# Reading a Helical Interface: A Minibinder on an AAA Family ATPase

## The surface the binder covers

The target is an AAA family ATPase, or possibly one domain of it. The patch covered here is mostly helical and mixed in character. F87, V89, V93, V94 and F144 offer greasy surface, and A54 and A143 add small apolar spots. Charged residues are threaded among them: E53, R57, E90 and E140, with R96 and D98 in a loop at one edge.

Target sequence: MSLIILTGASGSGKTAIAQAIARDHARRLAVYHFDSIGVPSLDAMVRDHGSPEAWQRDKTIEWLERLVPQAQKGRGVLFEGQMRPSFVVEAAVVTRADDYRLILIDCDDATRRHRLSAERGQPELADANMMNWAAYLRREAHAFGLEILDTSHLSLEQSAGTVLKYLLD

The binder is an 80-residue minibinder that meets this patch with its first two helices.

Starting design: SAKEKAEKFAVKEIKFLAELLKKVLKRADEVTPEKAFKRVEAVLKLIKYYLDILGLGEAIKMVDAFEGYLKSAILGGSSD

Backbone model:
Amino acid sequence: MSLIILTGASGSGKTAIAQAIARDHARRLAVYHFDSIGVPSLDAMVRDHGSPEAWQRDKTIEWLERLVPQAQKGRGVLFEGQMRPSFVVEAAVVTRADDYRLILIDCDDATRRHRLSAERGQPELADANMMNWAAYLRREAHAFGLEILDTSHLSLEQSAGTVLKYLLD
Amino acid sequence: SAKEKAEKFAVKEIKFLAELLKKVLKRADEVTPEKAFKRVEAVLKLIKYYLDILGLGEAIKMVDAFEGYLKSAILGGSSD
Repeated sequence: MSLIILTGASGSGKTAIAQAIARDHARRLAVYHFDSIGVPSLDAMVRDHGSPEAWQRDKTIEWLERLVPQAQKGRGVLFEGQMRPSFVVEAAVVTRADDYRLILIDCDDATRRHRLSAERGQPELADANMMNWAAYLRREAHAFGLEILDTSHLSLEQSAGTVLKYLLD
Repeated sequence: SAKEKAEKFAVKEIKFLAELLKKVLKRADEVTPEKAFKRVEAVLKLIKYYLDILGLGEAIKMVDAFEGYLKSAILGGSSD
């Protein structure tokens, strides 16, 4: 079973890594993006799930309910988003996924700020809230003993190559 | 506050995780002992994570002791 899950805050490079892998391995891998289901309003999250946190937890479970059977049938699955590590671990237990790899795709604040403002043209995302969110995900990654890929000094090719090695292990 | 929201979520999650642990234990014989304990270990790690958010260090010690009991029960004490 090959289920690779990439999490990380905006500006980490995780989506570009997933896209690069998809281009080079399209016949072997299905690539999924958490946000492809859309993001409802805060009011809808509270109404339907009780909180934004519960919404993300519930949707992480729903995603793995869809993806784990595909991986168990031998298809390579790459899934990326900004899911909390704790929610991925919980979803893996709920869906009985024993053989998955969860990686935090991370970078330092200076690199993240540069990528968001200069490379993506989204300076409004390069704020304290995003840096705090990245730090929060980093804290959870440490708490759950996850591998962290620091992309601060890596090319896209180097980062994608590293993720691919996890698939071959 | 952000702290109060995190604590409220943690209480709700611990209740859900306790039920999940029951389900994992019910199904422990459907997989190898090693897989069953890995699932138990993951759920207990999640419970301890939320207990830490609540500042409940003594409860974490009780979970550690329970984990030791479950490890022995699931992986067995007899040698091959």

In the starting model, helix 1 of the binder places F9 on the target's E53, A54 and F87, E13 beside R57, and F16, L17 and L20 along E90, V93 and V94. Helix 2 supplies K35 and R39 near D98, then V43, K45, L46 and Y49 toward V93, S86 and F144. Everything below is computed: the complexes are models, and changes in binding were judged by a structure prediction model, not by experiment. Each variant is compared with the reference, the best design up to that point.

## Positions 46 and 49, facing F144

Variant 1 carried A42I, L46Y and Y49L, all on helix 2. In the reference, A42 made only slight contact with the target's V89 and V93. L46 was buried against S86, V89, E90 and F144, while Y49 touched S86, E140, A143 and F144 and hydrogen-bonded to Y136 and E140. The variant is predicted to bind much worse, and the reference stayed. The model found no reliable placement for it, so there are no new contacts to read. One likely factor is that leucine at 49 cannot replace tyrosine's hydrogen bonds.

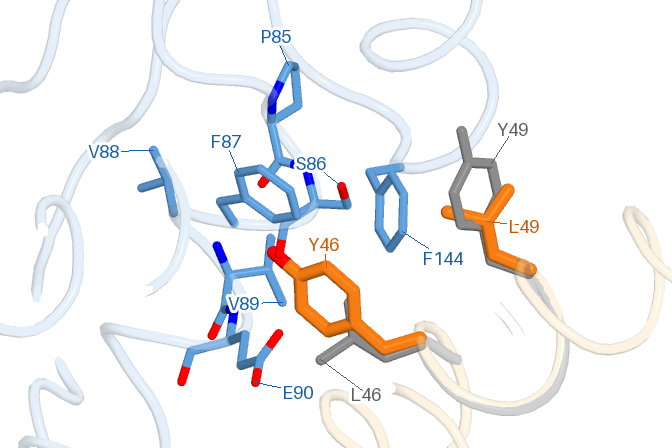
Close-up of L46Y and Y49L, with the variant laid onto the earlier design's pose: old side chains gray, new ones orange, and target residues including S86, V89, E90 and F144 blue. The close-ups each come from a single predicted structure, whose polar contacts are dashed; a bond that most other predictions lack is treated as absent in the text.

Variant 2 paired L17Y on helix 1 with Y49I on helix 2. L17 had rested on the target's E90, and Y49 had the contacts just described. Predicted binding was about the same, so the reference was kept. The binder settled in a different pose, where Y17 hydrogen-bonded to the target's R84 and E140 and I49 lay against R139. Because the whole arrangement moved, this result says little about either position in the original pose.

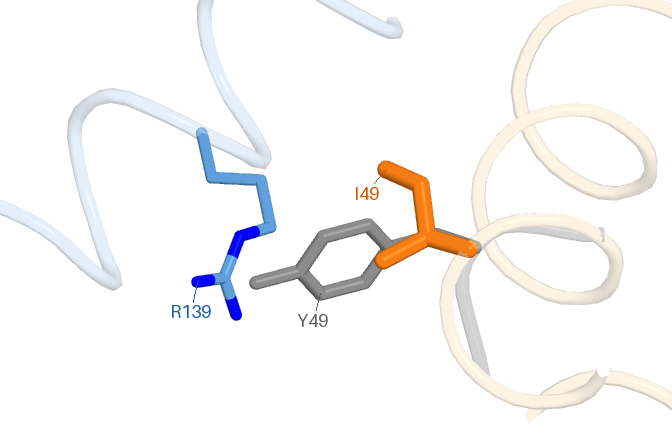
Close-up of Y49I, with the old binder laid onto the new pose and the target's R139 shown.

## F9 and position 50, around F87

Variant 3 combined F9V, K35Y and Y50L. F9 covered the target's E53, A54 and F87, K35 lay against D98, and Y50 made marginal contact with S86 and F87. The result is predicted to bind much worse, and the reference stood. V9 and L50 had no steady contact with the target, though Y35 still touched D98. Valine is much smaller than phenylalanine, which probably explains the lost contact at position 9.

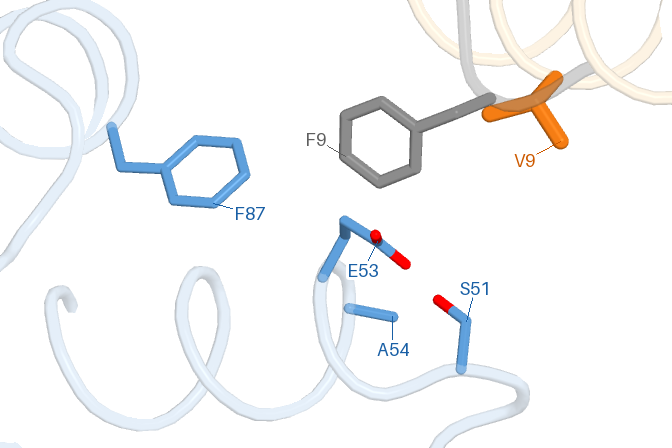
Close-up of F9V beside the target's S51, E53, A54 and F87.

Variant 4 brought D29P near the end of helix 1, Y50R on helix 2 and E58K on helix 3. Of the three original residues, only Y50 came near the target, with its slight contact to S86 and F87. This variant is predicted to bind better, and it became the new reference. R50 gained a hydrogen bond to the target's S86, a sensible match between two polar side chains. P29 and K58 still touched nothing on the target, and since the three mutations came together, their shares in the gain cannot be separated.

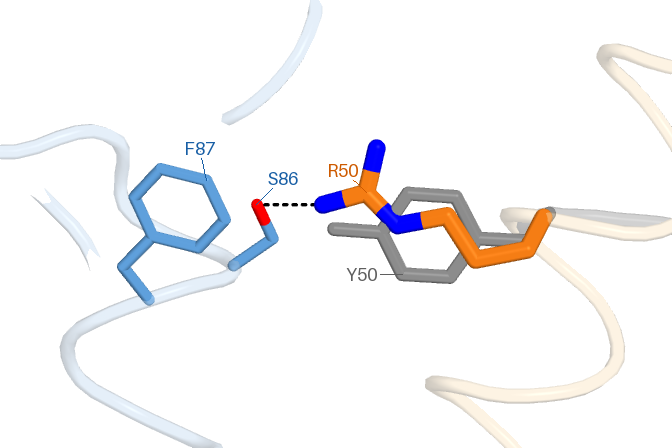
Close-up of Y50R beside the target's S86 and F87.

## The charged edge and E13

Variant 5 held R27D, R39Q and L46W. R27 sat near the target's R96, a pairing of like charges. R39 lay on R96 and formed a salt bridge with D98, and L46 filled its place among S86, V89, E90 and F144. Predicted binding fell sharply, so the reference was unchanged. No dependable pose emerged. Glutamine is neutral, so R39Q would be expected to give up the salt bridge with D98, but the other two mutations may have mattered as much.

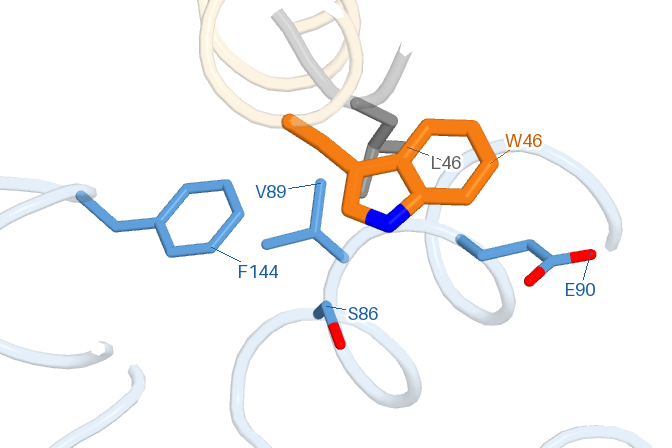
Close-up of L46W beside the target's S86, V89, E90 and F144.

Variant 6 had E13Q and I14V on helix 1, plus L56K in a loop. E13 made a salt bridge with the target's R57 while sitting close to E90, which carries the same charge. I14 and L56 had no steady contact with the target. The variant is predicted to bind much worse, and the reference held. Q13 actually kept touch with R57 and hydrogen-bonded to both R57 and E90. What it lacked was the negative charge opposite R57, a plausible cost, although the contacts alone do not account for so large a drop.

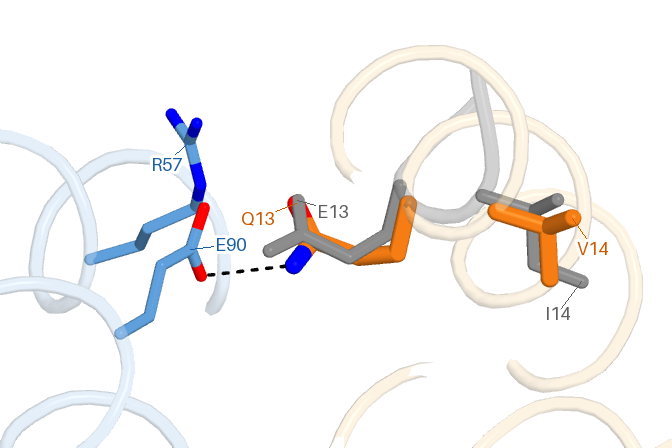
Close-up of E13Q and I14V beside the target's R57 and E90.

## Helix 1 along E90 and V94

Variant 7 changed two helix 1 phenylalanines, with F9K and F16R. F9 covered E53, A54 and F87 of the target, and F16 lay on E90 and V94. It is predicted to bind worse, and the reference remained in place. K9 lost steady contact. R16 gained a salt bridge with E90 but also came close to R57, another positive charge, so its benefit was probably offset. The hydrogen bond from the binder's R50 to S86 disappeared as well.

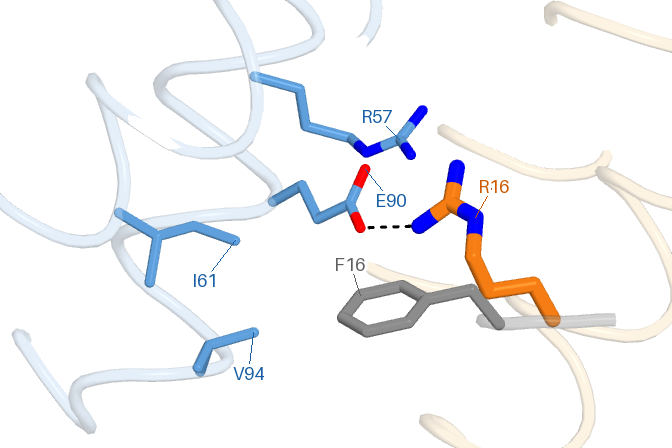
Close-up of F16R beside the target's R57, I61, E90 and V94.

Variant 8 joined E13I and L20I on helix 1 to L46R on helix 2. E13 was paired with the target's R57, L20 lay on V93 and V94, and L46 sat among S86, V89, E90 and F144. Much weaker binding is predicted, and the reference was retained. The model gave no trustworthy pose. Isoleucine cannot carry the charge that E13 offers R57, which may be part of the problem, but the three mutations cannot be told apart.

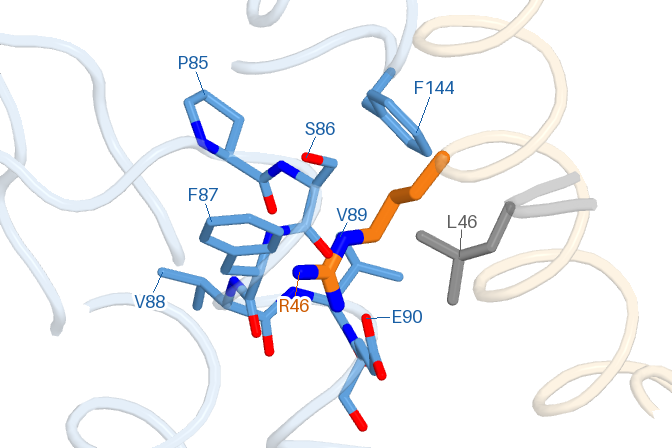
Close-up of L46R, with the variant laid onto the earlier design's pose, beside target residues including S86, V89, E90 and F144.

## Helix 2 between S86 and E140

Variant 9 contained E13Q, L46V and Y49I. In the reference, E13 bridged to R57, L46 held its four target contacts, and Y49 touched S86, E140, A143 and F144 with a hydrogen bond to E140. This variant is predicted to bind much worse and was not carried forward. V46 kept all four of its contacts, but I49 retained only F144 and Q13 had no steady contact. The pose shifted, pulling the unchanged F9 off its site while K23 and R27 formed new salt bridges with the target's D58 and E65. Isoleucine has no polar group to offer E140, a likely part of the loss.

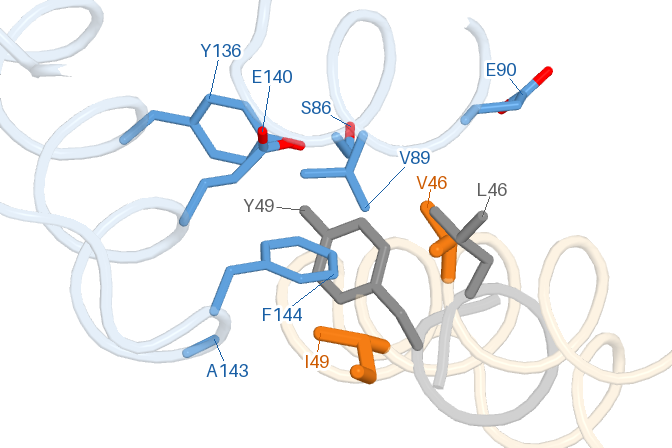
Close-up of L46V and Y49I beside target residues including S86, E90, E140 and F144.

Variant 10 comprised L20V, R39Y and Y49N. L20 rested on the target's V93 and V94, R39 reached R96 and D98, and Y49 spanned S86, E140, A143 and F144. The prediction is again for much worse binding, leaving the reference as it was. With no reliable pose, the new contacts are unknown. Asparagine is polar but small and has no ring, so it probably covers the apolar part of Y49's site poorly.

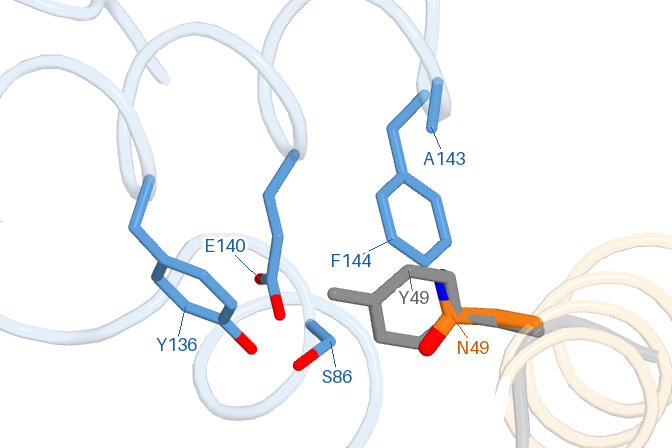
Close-up of Y49N beside the target's S86, Y136, E140, A143 and F144.

## Positions 12, 13 and 16 on helix 1

Variant 11 put E13P on helix 1 together with R50Y on helix 2. E13 had its salt bridge with the target's R57, and R50 its hydrogen bond to S86. The variant is predicted to bind much worse, and the reference did not change. Y50 still hydrogen-bonded to S86, whereas P13 had no steady contact and F9 lost its touch on A54. Proline removes the charge that faced R57 and tends to disturb a helix, so E13P is the more likely culprit, though this pair does not prove it.

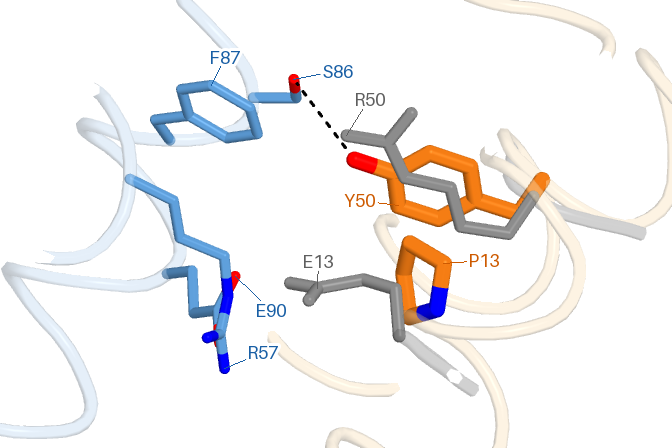
Close-up of R50Y and E13P beside the target's R57, S86, F87 and E90.

Variant 12 made K12P and F16N, both on helix 1. K12 had no steady contact with the target, while F16 lay on E90 and V94. It is predicted to bind better, and so became the new reference. N16 formed a hydrogen bond to the target's E90, and P12 remained clear of the target. A polar side chain beside a charged glutamate is a reasonable explanation, but the contribution of K12P is unresolved, and the contacts do not show why a proline is tolerated there.

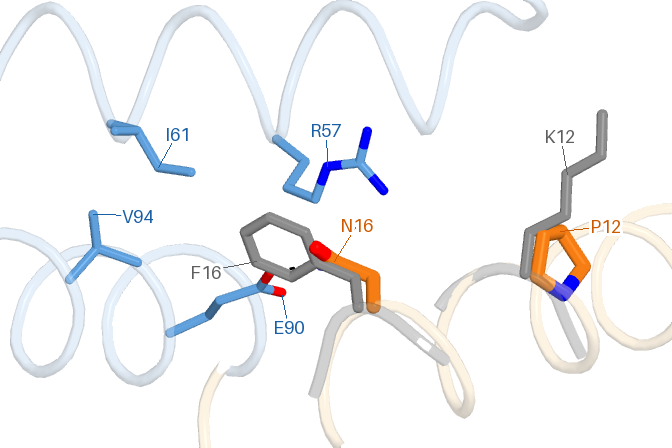
Close-up of F16N and K12P beside the target's R57, I61, E90 and V94.

## The ends of the interface: F9, K35 and Y49

Variant 13 introduced F9T, E13N and Y49I. F9 covered E53, A54 and F87, E13 was bridged to R57, and Y49 reached S86, E140, A143 and F144 on the target. Predicted binding was much worse, and the reference stayed put. No firm pose was found. Three contacting residues changed at once, and threonine's small size is one probable weakness against F87.

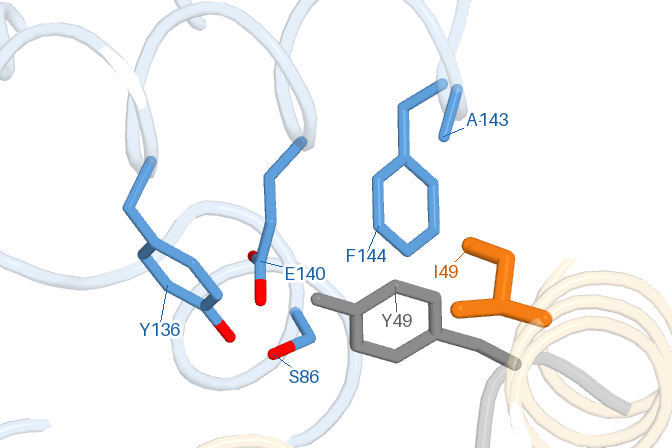
Close-up of Y49I beside the target's S86, Y136, E140, A143 and F144.

Variant 14 included L17F on helix 1 and K35E on helix 2. L17 rested on the target's E90, and K35 formed a salt bridge with D98. Much worse binding is predicted, so the reference was kept. F17 still lay on E90, but E35 now set a negative charge near the negative D98, where repulsion is the likely penalty. F9, though unchanged, lost its contacts with E53, A54 and F87, which the two mutations do not directly explain.

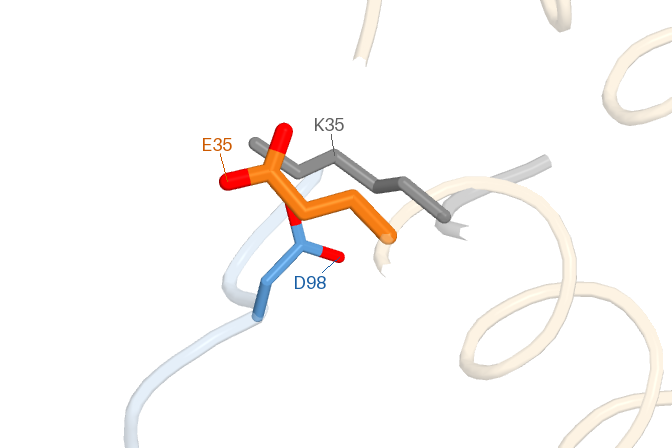
Close-up of K35E beside the target's D98.

Variant 15 coupled K35R with Y49P on helix 2. K35 was bridged to the target's D98, and Y49 had its contacts with S86, E140, A143 and F144. It too is predicted to bind much worse, and the reference persisted. The model offered no reliable pose. K35R preserves the positive charge, so suspicion falls more on Y49P, which removes the aromatic ring and puts a proline within a helix.

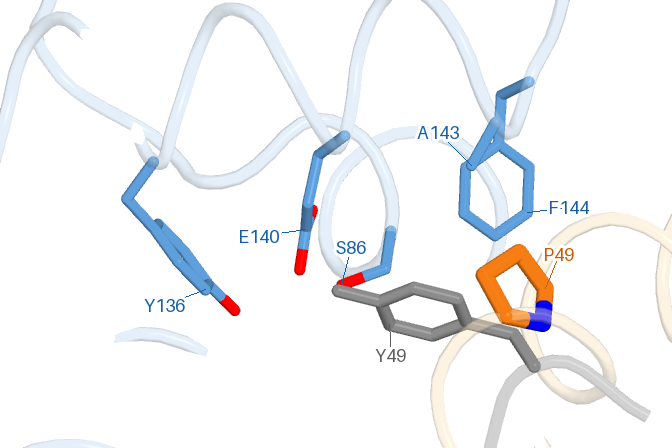
Close-up of Y49P, with the variant laid onto the earlier design's pose, beside the target's S86, Y136, E140, A143 and F144.

Variant 16 brought together F9N and Y49L. F9 covered E53, A54 and F87 on the target, and Y49 spanned S86, E140, A143 and F144. The variant is predicted to bind much worse, and the reference was not replaced. N9 hydrogen-bonded to E53 but lost A54 and F87, and L49 kept only E140. New contacts from the binder's A2, K5 and A6 did not make up for this, while E13 and N16 lost theirs. Asparagine is probably too small and polar for the apolar side of F9's site.

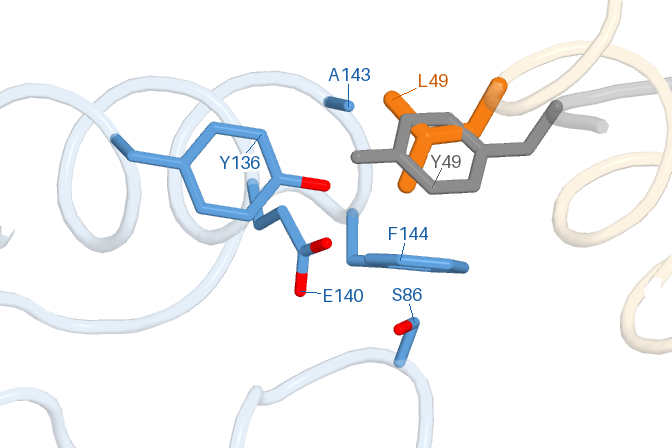
Close-up of Y49L beside the target's S86, Y136, E140, A143 and F144.

## What this surface asks of a binder

The best design overall was variant 12, which carries K12P, F16N, D29P, Y50R and E58K relative to the start. It is predicted to bind better than the starting design, and its modelled interface is confident.

Final design: SAKEKAEKFAVPEIKNLAELLKKVLKRAPEVTPEKAFKRVEAVLKLIKYRLDILGLGKAIKMVDAFEGYLKSAILGGSSD

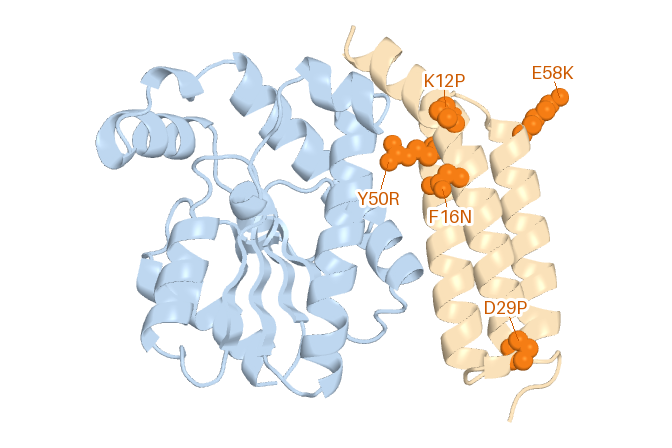
The whole final complex, with the target pale blue, the binder pale orange, and the side chains that differ from the start as orange spheres.

Every variant combined mutations, so these lessons are what the predictions favor, not isolated effects.

At position 9, they favor a large aromatic side chain over E53, A54 and F87. Valine, lysine, threonine and asparagine all appeared in variants that fared worse. Position 13 seems to need a negative charge for the target's R57, since glutamine, isoleucine, proline and asparagine each came with a large predicted loss.

Helix 2 needs leucine at 46, among S86, V89, E90 and F144. Tyrosine, tryptophan, arginine and even valine there accompanied much worse predictions. At 49, tyrosine is favored because it joins aromatic surface to a polar group near E140. Leucine, asparagine and proline fared badly, and isoleucine held level only when the binder adopted a different pose.

Near D98, positive charge at 35 and 39 looks sensible. Reversing it at 35 is best avoided, while the test of arginine there was clouded by Y49P. On helix 1, leucine at 20 suits V93 and V94, although its replacements were never tested alone.

Polar side chains earn a place where they meet polar partners: asparagine at 16 beside E90, and arginine at 50 beside S86. Arginine at 16 is less attractive because R57 is close by. The changes at 12, 29 and 58 came along with gains but touch nothing on the target, so their value remains open. Overall, the predictions favor keeping the large apolar and aromatic anchors, matching charges across the interface, and placing new polar groups only where the target can answer them.